Antibody Fv variants against the target Transporter

Target, Transporter (residues unprefixed): MRTIYSTLFLTFLILLSPAAYADSPTKAELYDGIEITVNINTATAEELSALLVGVGDKKAQEIVDYRDQNGAFTTADDLVSVKGIGEATVKKNRERIQL

Starting Fv (heavy chain H:, light chain L:, each numbered sequentially): VH: QVQLQQSAAELARPGASVKMSCKASGYTPKGDYIHWIKQRPGQGLEWIGYIFPYFGTTEYNQKFRDKTTLTADKSSSTAYMQLSSLTSEDSAVYYCARRVGPNSTLKYWGQGTLVTVSA VL: QAVVTQESALTTSPGETVTLTCRSSTGADLNNNAANWVQEKPDHLFTGLIGGTSNRIPGVPARFSGSLIGDKAALTITGAQTEDEAIYFCALHKEGKYVFGGGTKLTVL

Predicted complex (target, then binder):
Amino acid sequence: MRTIYSTLFLTFLILLSPAAYADSPTKAELYDGIEITVNINTATAEELSALLVGVGDKKAQEIVDYRDQNGAFTTADDLVSVKGIGEATVKKNRERIQL
Amino acid sequence: QVQLQQSAAELARPGASVKMSCKASGYTPKGDYIHWIKQRPGQGLEWIGYIFPYFGTTEYNQKFRDKTTLTADKSSSTAYMQLSSLTSEDSAVYYCARRVGPNSTLKYWGQGTLVTVSA
Amino acid sequence: QAVVTQESALTTSPGETVTLTCRSSTGADLNNNAANWVQEKPDHLFTGLIGGTSNRIPGVPARFSGSLIGDKAALTITGAQTEDEAIYFCALHKEGKYVFGGGTKLTVL
Repeated sequence: MRTIYSTLFLTFLILLSPAAYADSPTKAELYDGIEITVNINTATAEELSALLVGVGDKKAQEIVDYRDQNGAFTTADDLVSVKGIGEATVKKNRERIQL
Repeated sequence: QVQLQQSAAELARPGASVKMSCKASGYTPKGDYIHWIKQRPGQGLEWIGYIFPYFGTTEYNQKFRDKTTLTADKSSSTAYMQLSSLTSEDSAVYYCARRVGPNSTLKYWGQGTLVTVSA
Repeated sequence: QAVVTQESALTTSPGETVTLTCRSSTGADLNNNAANWVQEKPDHLFTGLIGGTSNRIPGVPARFSGSLIGDKAALTITGAQTEDEAIYFCALHKEGKYVFGGGTKLTVL
């Protein structure tokens, strides 16, 4: 579940902050190990809107509609062809996107 | 009508570099990927890599990563491939090919650029 | 690294149905890799026929079709014509990357 995944990592990070100098990972080290990813070919519109930065419900539905009409995306950059999705949105999400 | 025009044949010495071009006409900027493919005599096709000129992003076949550099000038609709440290193994015809949209294969191919590496 | 294998040569006759196949060395990659078919005619004239395993590119004659048959990708030519004599390359595609097969020379007699 997306919410459980994100909440679990945030809670773990908060619990480790008071012990920073006793071999506990720093906030930056914990975020370096957290990968928030979403498969843009299989995810629902709800999952896309929850996990892609700058993608709301309408844009998430446009992604689903686009892949249903045009077939599976082959690269993260293919998202730029979706209505309402521009270069900035693709660049912000590049490391989150799986195919 | 889409077509790809590649630069003229190259004759080079071992150790040199060559840079070839692929000019697209009638293209659609947001959907057009330029792929590069090597064909040696008596051998099949080897995929080298691609560039997406709209963003300038590239991907390489690992075999060619240290051999090739892909660039593009989006204002002139031209992609470039540079081959460095040439050896006789680099003598081949090099094609550019255009992927248009998702699910499209490499529908449009250039005429090829022959590279001959001779001592 | 995956090796893509195709028949080296096939012979058919005008009007016959012929099927060319494409297999990955890992066998299961066809569920995760889109198969693509490219035709090479004399004088290095390349054109794409099929993308995404079964999607015929606009302008390609309807006699060309792509499918999966077991663990293979297949290009079927229903009612082959003499002009279909060519070399056909299969390419497996994942995340923008291609691996080409060795090509099948189709002769139409």

All structures and binding outcomes here were computed, not measured.

The first variant combined H:Y33F in CDR-H1 with L:G96R in CDR-L3. H:Y33 had hydrogen-bonded to T75 and D78, and L:G96 to T74, backbone to backbone. Predicted binding was weaker than at the start. No reliable pose emerged, though losing the tyrosine hydroxyl plausibly contributed.

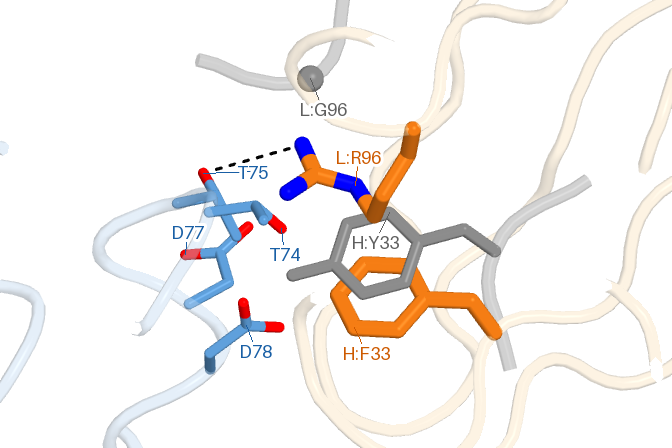
H:Y33F and L:G96R near T74, T75 and D78, with old side chains gray, new ones orange and target residues blue. In every panel, a dashed line is a polar contact in that particular model; a bond that most other predictions lack is treated as absent in the text.

H:T57E in CDR-H2 replaced a hydrogen-bond partner of D77, while H:P102Q in CDR-H3 replaced a proline resting against N70. The pair weakened predicted binding and left the pose uncertain. Glutamate may have been repelled by D77.

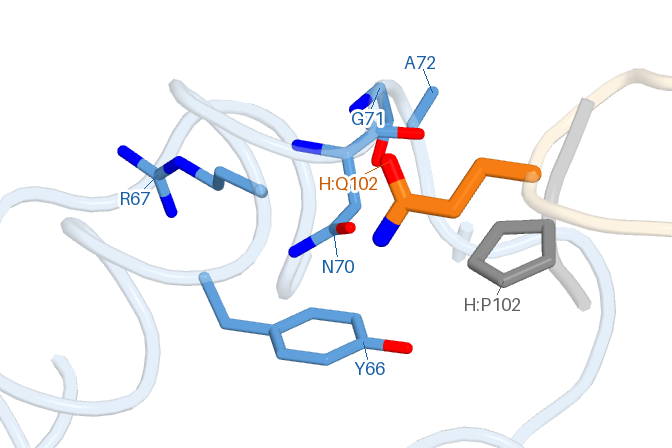
H:P102Q, overlaid on the earlier pose, near Y66, N70 and G71.

H:Y33D changed the partner of T75 and D78, and H:F55L removed a CDR-H2 ring contacting D77, V80, E87 and V90. Binding was predicted to be weaker, with no dependable placement. Aspartate probably sat poorly beside acidic D78.

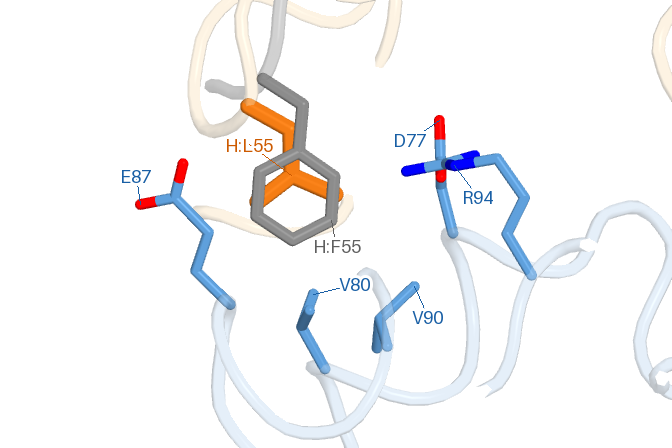
H:F55L among D77, V80, E87 and V90.

H:G101P in CDR-H3 and L:K97V in CDR-L3 altered residues without lasting target contacts. Predicted binding was far stronger, and this became the running best. H:P101 grazed D78 and L:V97 stayed clear, while H:Y50 gained packing against T75, and H:R99 and H:S104 against T74. Proline may have stiffened the loop in a useful shape, although neither mutation was tested alone.

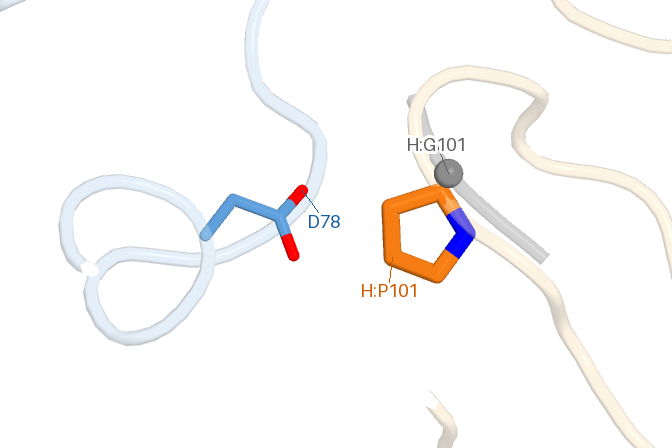
H:G101P beside D78.

On that background, H:F55L again replaced the ring against D77, V80, E87 and V90, now with H:T105V at a noncontacting CDR-H3 position. Predicted binding grew stronger, and both were carried forward. Leucine kept all those partners except V90, and H:V105 stayed off the target. H:K30 gained a hydrogen bond to the V80 backbone, H:P101 packed against D78 and H:P102 against G71, while light-chain contacts to A72 and the T74 backbone were lost. The heavy chain may have settled closer.

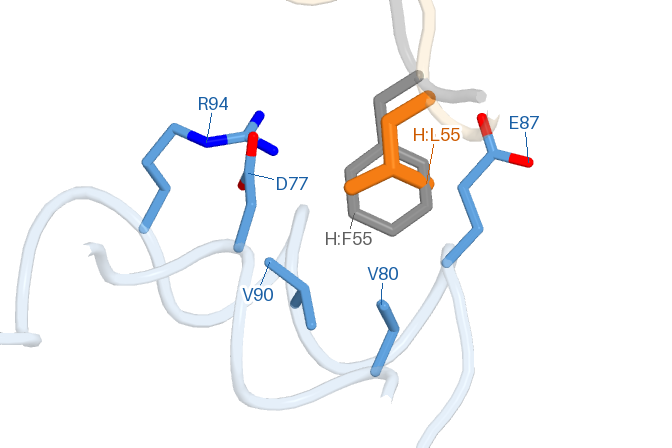
H:F55L with D77, V80, E87 and V90.

H:S104R replaced a CDR-H3 serine that packed against T74 and hydrogen-bonded to it through its own backbone, and L:Y98S a CDR-L3 tyrosine that brushed T74. The result was far weaker predicted binding. Arginine bonded to the backbone of N70, G71 and A72, but the pose shifted, and H:L55, H:R99 and H:P101 lost packing. Accommodating the long side chain probably cost more than its bonds returned.

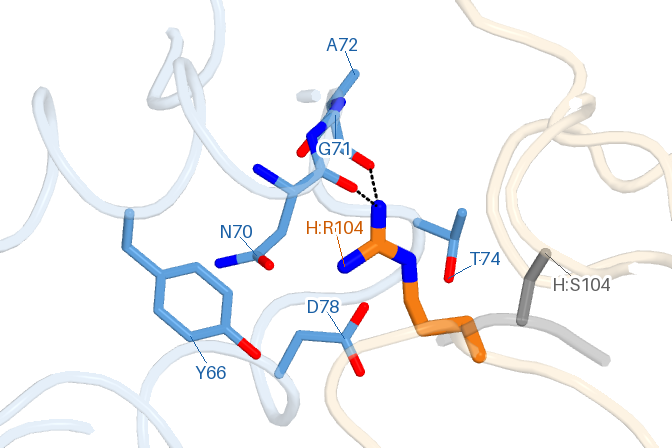
H:S104R near N70, G71, A72 and T74, with the earlier binder overlaid on the variant's pose.

H:F52H changed a CDR-H2 ring lying against D77 and V80. Predicted binding was essentially unchanged, and the running best kept phenylalanine. Histidine only skimmed both residues and H:K30 lost its V80 bond, but new contacts from H:Y33 to D77 and H:R99 to T75 may have compensated.

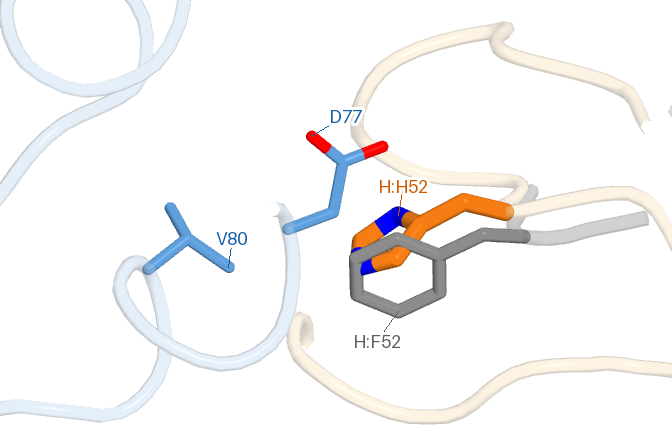
H:F52H beside D77 and V80.

H:L55V shortened the side chain against D77, V80 and E87, and H:T57S trimmed the threonine bonded to D77. Predicted binding came out weaker. Serine kept the bond, but valine lost V80, and H:P102 lost packing against G71 and F73. Valine was probably too short to span the patch.

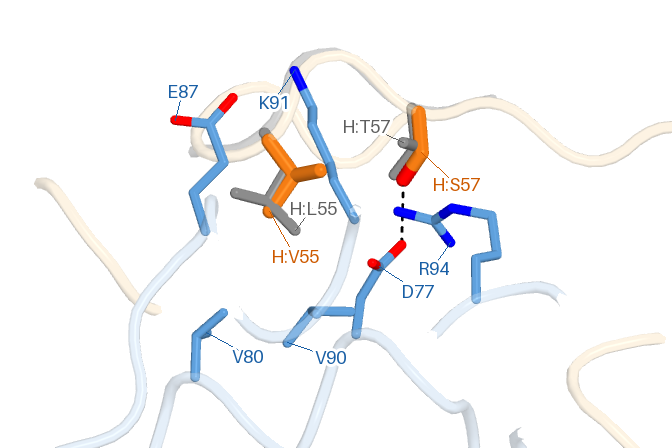
H:L55V and H:T57S near D77, V80 and E87.

H:Y54N removed a CDR-H2 ring packed against V80, and L:Y98R one that lightly touched T74. Together they gave weaker predicted binding. Asparagine hydrogen-bonded to E87, arginine found no stable partner, H:L55 traded V80 for V90 and K91, and CDR-H3 lost some packing. The polar bond apparently could not replace nonpolar cover over V80.

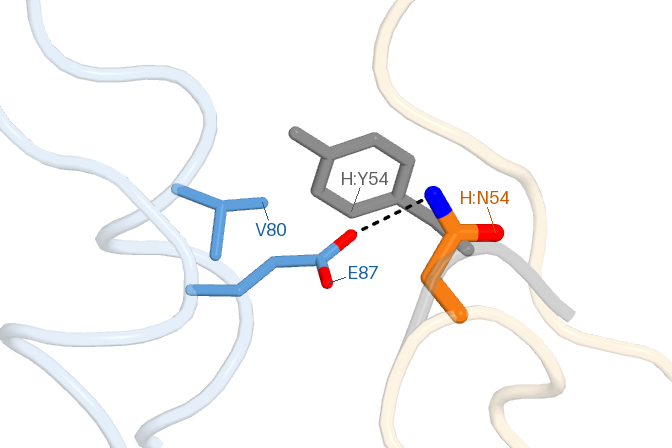
H:Y54N beside V80 and E87.

H:Y54R and H:S104R put arginines where the running best touched V80 and T74, respectively. Predicted binding was much weaker, and the complex could not be modelled confidently. The earlier H:S104R variant suggested that this mutation bore some of the blame.

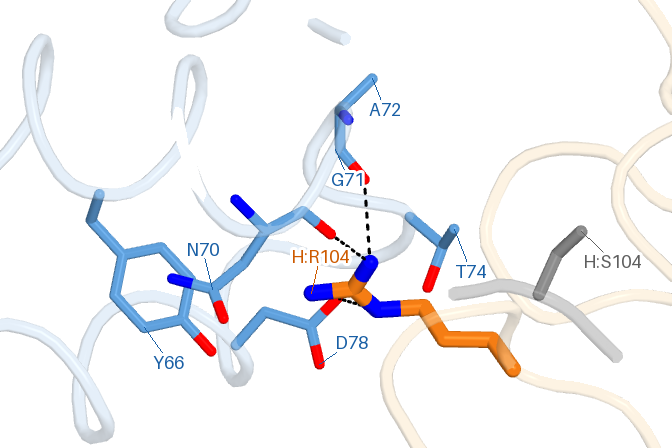
H:S104R near N70, G71, A72 and T74.

H:P102L replaced a proline that by now lay against Y66, N70, G71 and F73, its backbone bonded to T74, while H:S104T enlarged another T74 partner. This variant was predicted to bind far more weakly. Leucine retained only N70, and threonine touched T74 without the backbone hydrogen bond. Proline's compact ring probably both fitted this surface and oriented the loop.

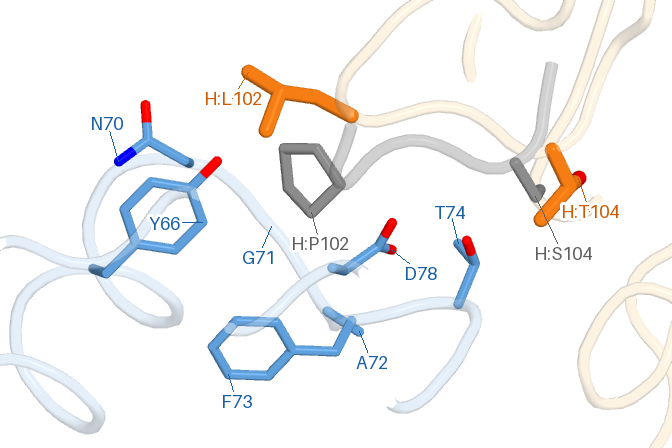
H:P102L and H:S104T near Y66, N70, F73 and T74.

H:Y54F took the hydroxyl off the ring on V80, and H:L55Y enlarged the leucine contacting D77, V80 and E87. Far weaker predicted binding followed, without a trustworthy pose. Since phenylalanine had fitted at H:55, tyrosine's extra hydroxyl may have been hard to accommodate, but H:Y54F could also have mattered.

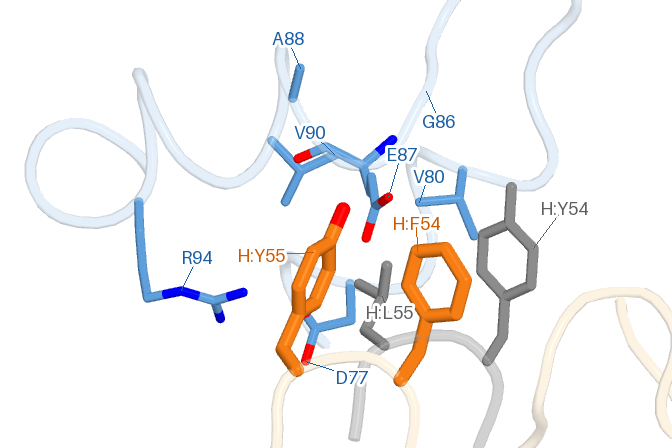
H:Y54F and H:L55Y near D77, V80 and E87.

H:Y54L alone exchanged the ring on V80 for a branched side chain. It weakened predicted binding. Leucine reached V80 and E87, yet H:K30 and H:L55 lost their V80 contacts and H:P102 lost G71. Tyrosine's shape may have helped position its neighbours.

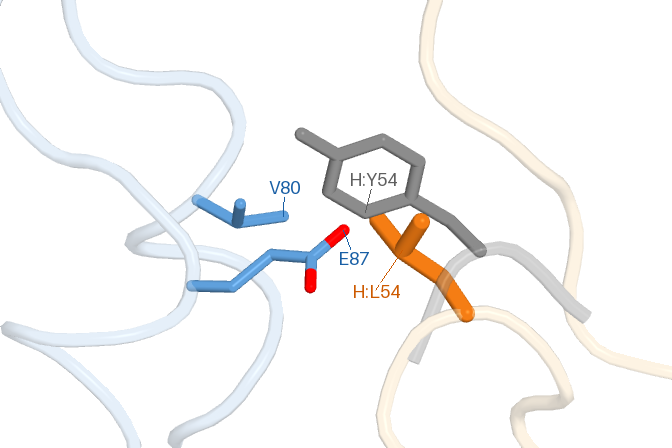
H:Y54L beside V80 and E87.

H:Y33R replaced the tyrosine bonded to T75 and D78, and H:L55Q made the contact with D77, V80 and E87 polar. Predicted binding became far weaker, and the pose was unresolved. Positive charge near D78 seemingly could not offset giving up the tyrosine and leucine.

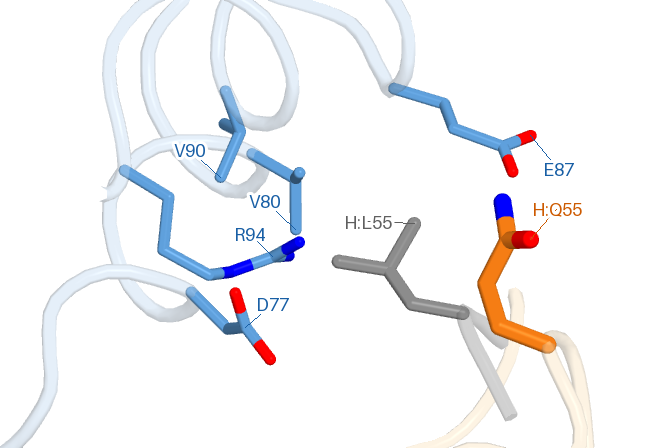
H:L55Q, overlaid on the earlier pose, near D77, V80 and E87.

H:K30M removed a CDR-H1 amine bonded to the backbone of V80 and I85, and H:P102I replaced the proline against Y66, N70, G71 and F73. Predicted binding was far weaker. No credible pose was available to explain it, but methionine cannot donate those bonds, and isoleucine may have distorted the loop.

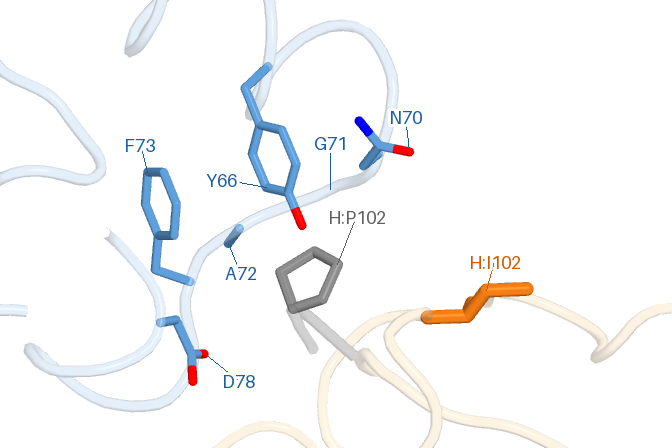
H:P102I, overlaid on the earlier pose, near Y66, N70, G71 and F73.

H:T57V removed the hydroxyl bonded to D77, and L:H93F changed a CDR-L3 histidine resting on T74. The combination greatly weakened predicted binding. Valine only brushed D77 and R94, phenylalanine contacted T74 and T75, and H:R99 gained a T75 bond but lost T74 packing. Depriving charged D77 of a partner was a likely cost.

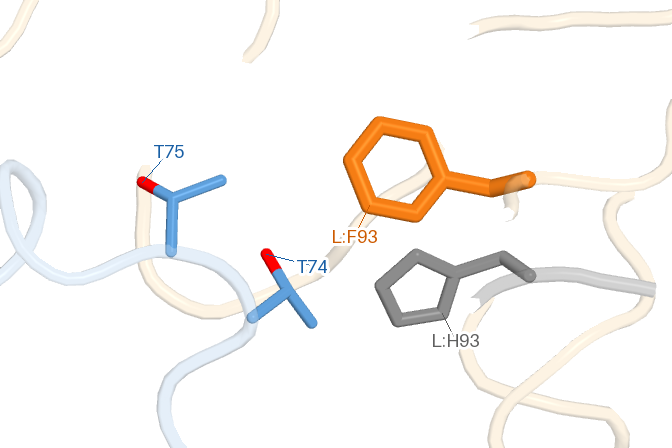
L:H93F beside T74 and T75.

H:G31K added a side chain at a CDR-H1 position with no persistent target contact. Predicted binding was stronger, making this the running best. The new lysine packed against V80 and took over the bond to its backbone from H:K30. The gain probably came from combining hydrocarbon packing and a hydrogen bond in one residue.

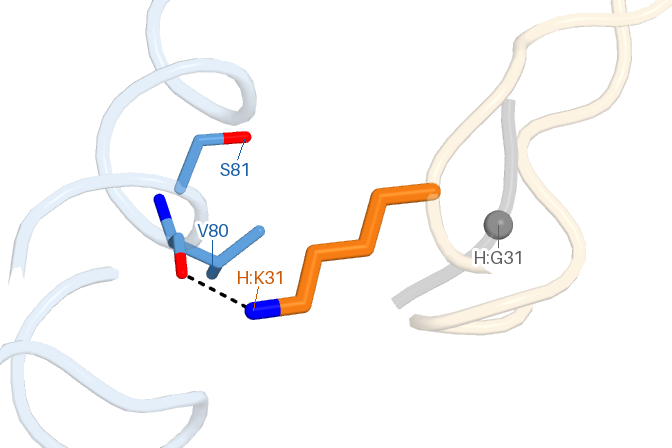
H:G31K beside V80 and S81.

H:P53L changed a noncontacting CDR-H2 proline, and H:N103Q lengthened a CDR-H3 residue that grazed T74. Predicted binding was weaker. Neither new residue held a contact, and although the light chain regained A72 and the T74 backbone, H:L55 lost V80 and H:P102 lost Y66 and G71. Altered loop shapes were a possible cause.

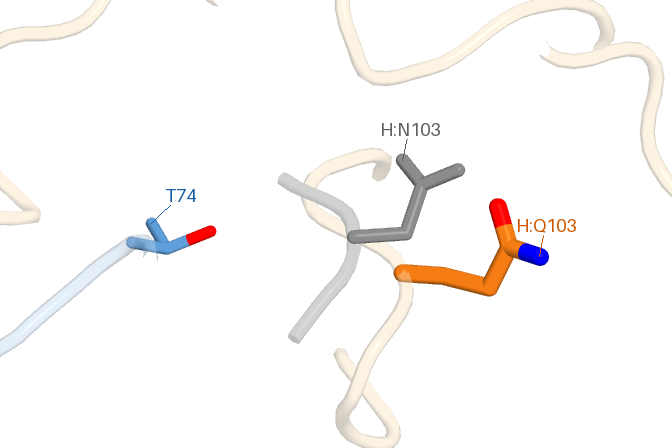
H:N103Q beside T74.

The best design overall carried H:G31K, H:F55L, H:G101P, H:T105V and L:K97V, with a confidently modelled interface and far stronger predicted binding than the start.

Final Fv: VH: QVQLQQSAAELARPGASVKMSCKASGYTPKKDYIHWIKQRPGQGLEWIGYIFPYLGTTEYNQKFRDKTTLTADKSSSTAYMQLSSLTSEDSAVYYCARRVPPNSVLKYWGQGTLVTVSA VL: QAVVTQESALTTSPGETVTLTCRSSTGADLNNNAANWVQEKPDHLFTGLIGGTSNRIPGVPARFSGSLIGDKAALTITGAQTEDEAIYFCALHKEGVYVFGGGTKLTVL

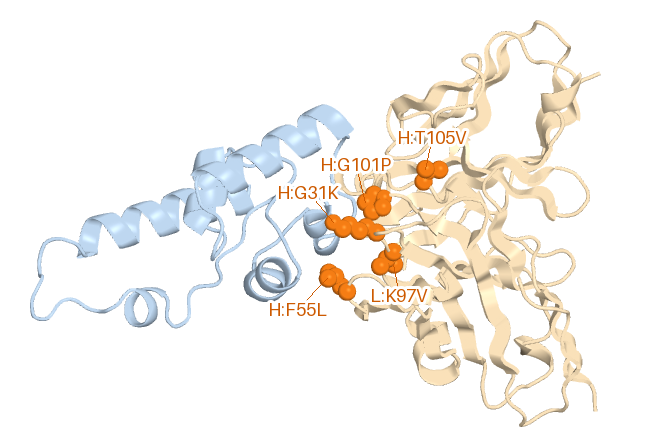
The final complex, with the target pale blue, the binder pale orange and mutated side chains as orange spheres.

Against this target, the predictions favored polar partners for T74, T75, D77 and D78: hydroxyls at H:Y33 and H:T57, a salt bridge from H:R99 to D78, and a small H:S104 bonding to T74 through its backbone. Around V80 they favored lysine at H:31, a ring at H:52, tyrosine at H:54 and a medium-sized nonpolar residue at H:55. In CDR-H3 they favored prolines, H:P101 against D78 and H:P102 against Y66, N70, G71 and F73, while L:H93 and L:E95 added packing on T74 and L99. The gains with H:G101P and H:F55L could not be separated from their companion mutations.

The predictions disfavored variants with acidic residues near D77 or D78, extra bulk at H:104, or replacements for H:Y33, H:Y54 or H:P102, mostly on evidence from paired mutations. New hydrogen bonds did not strengthen predicted binding when they came at the expense of existing packing.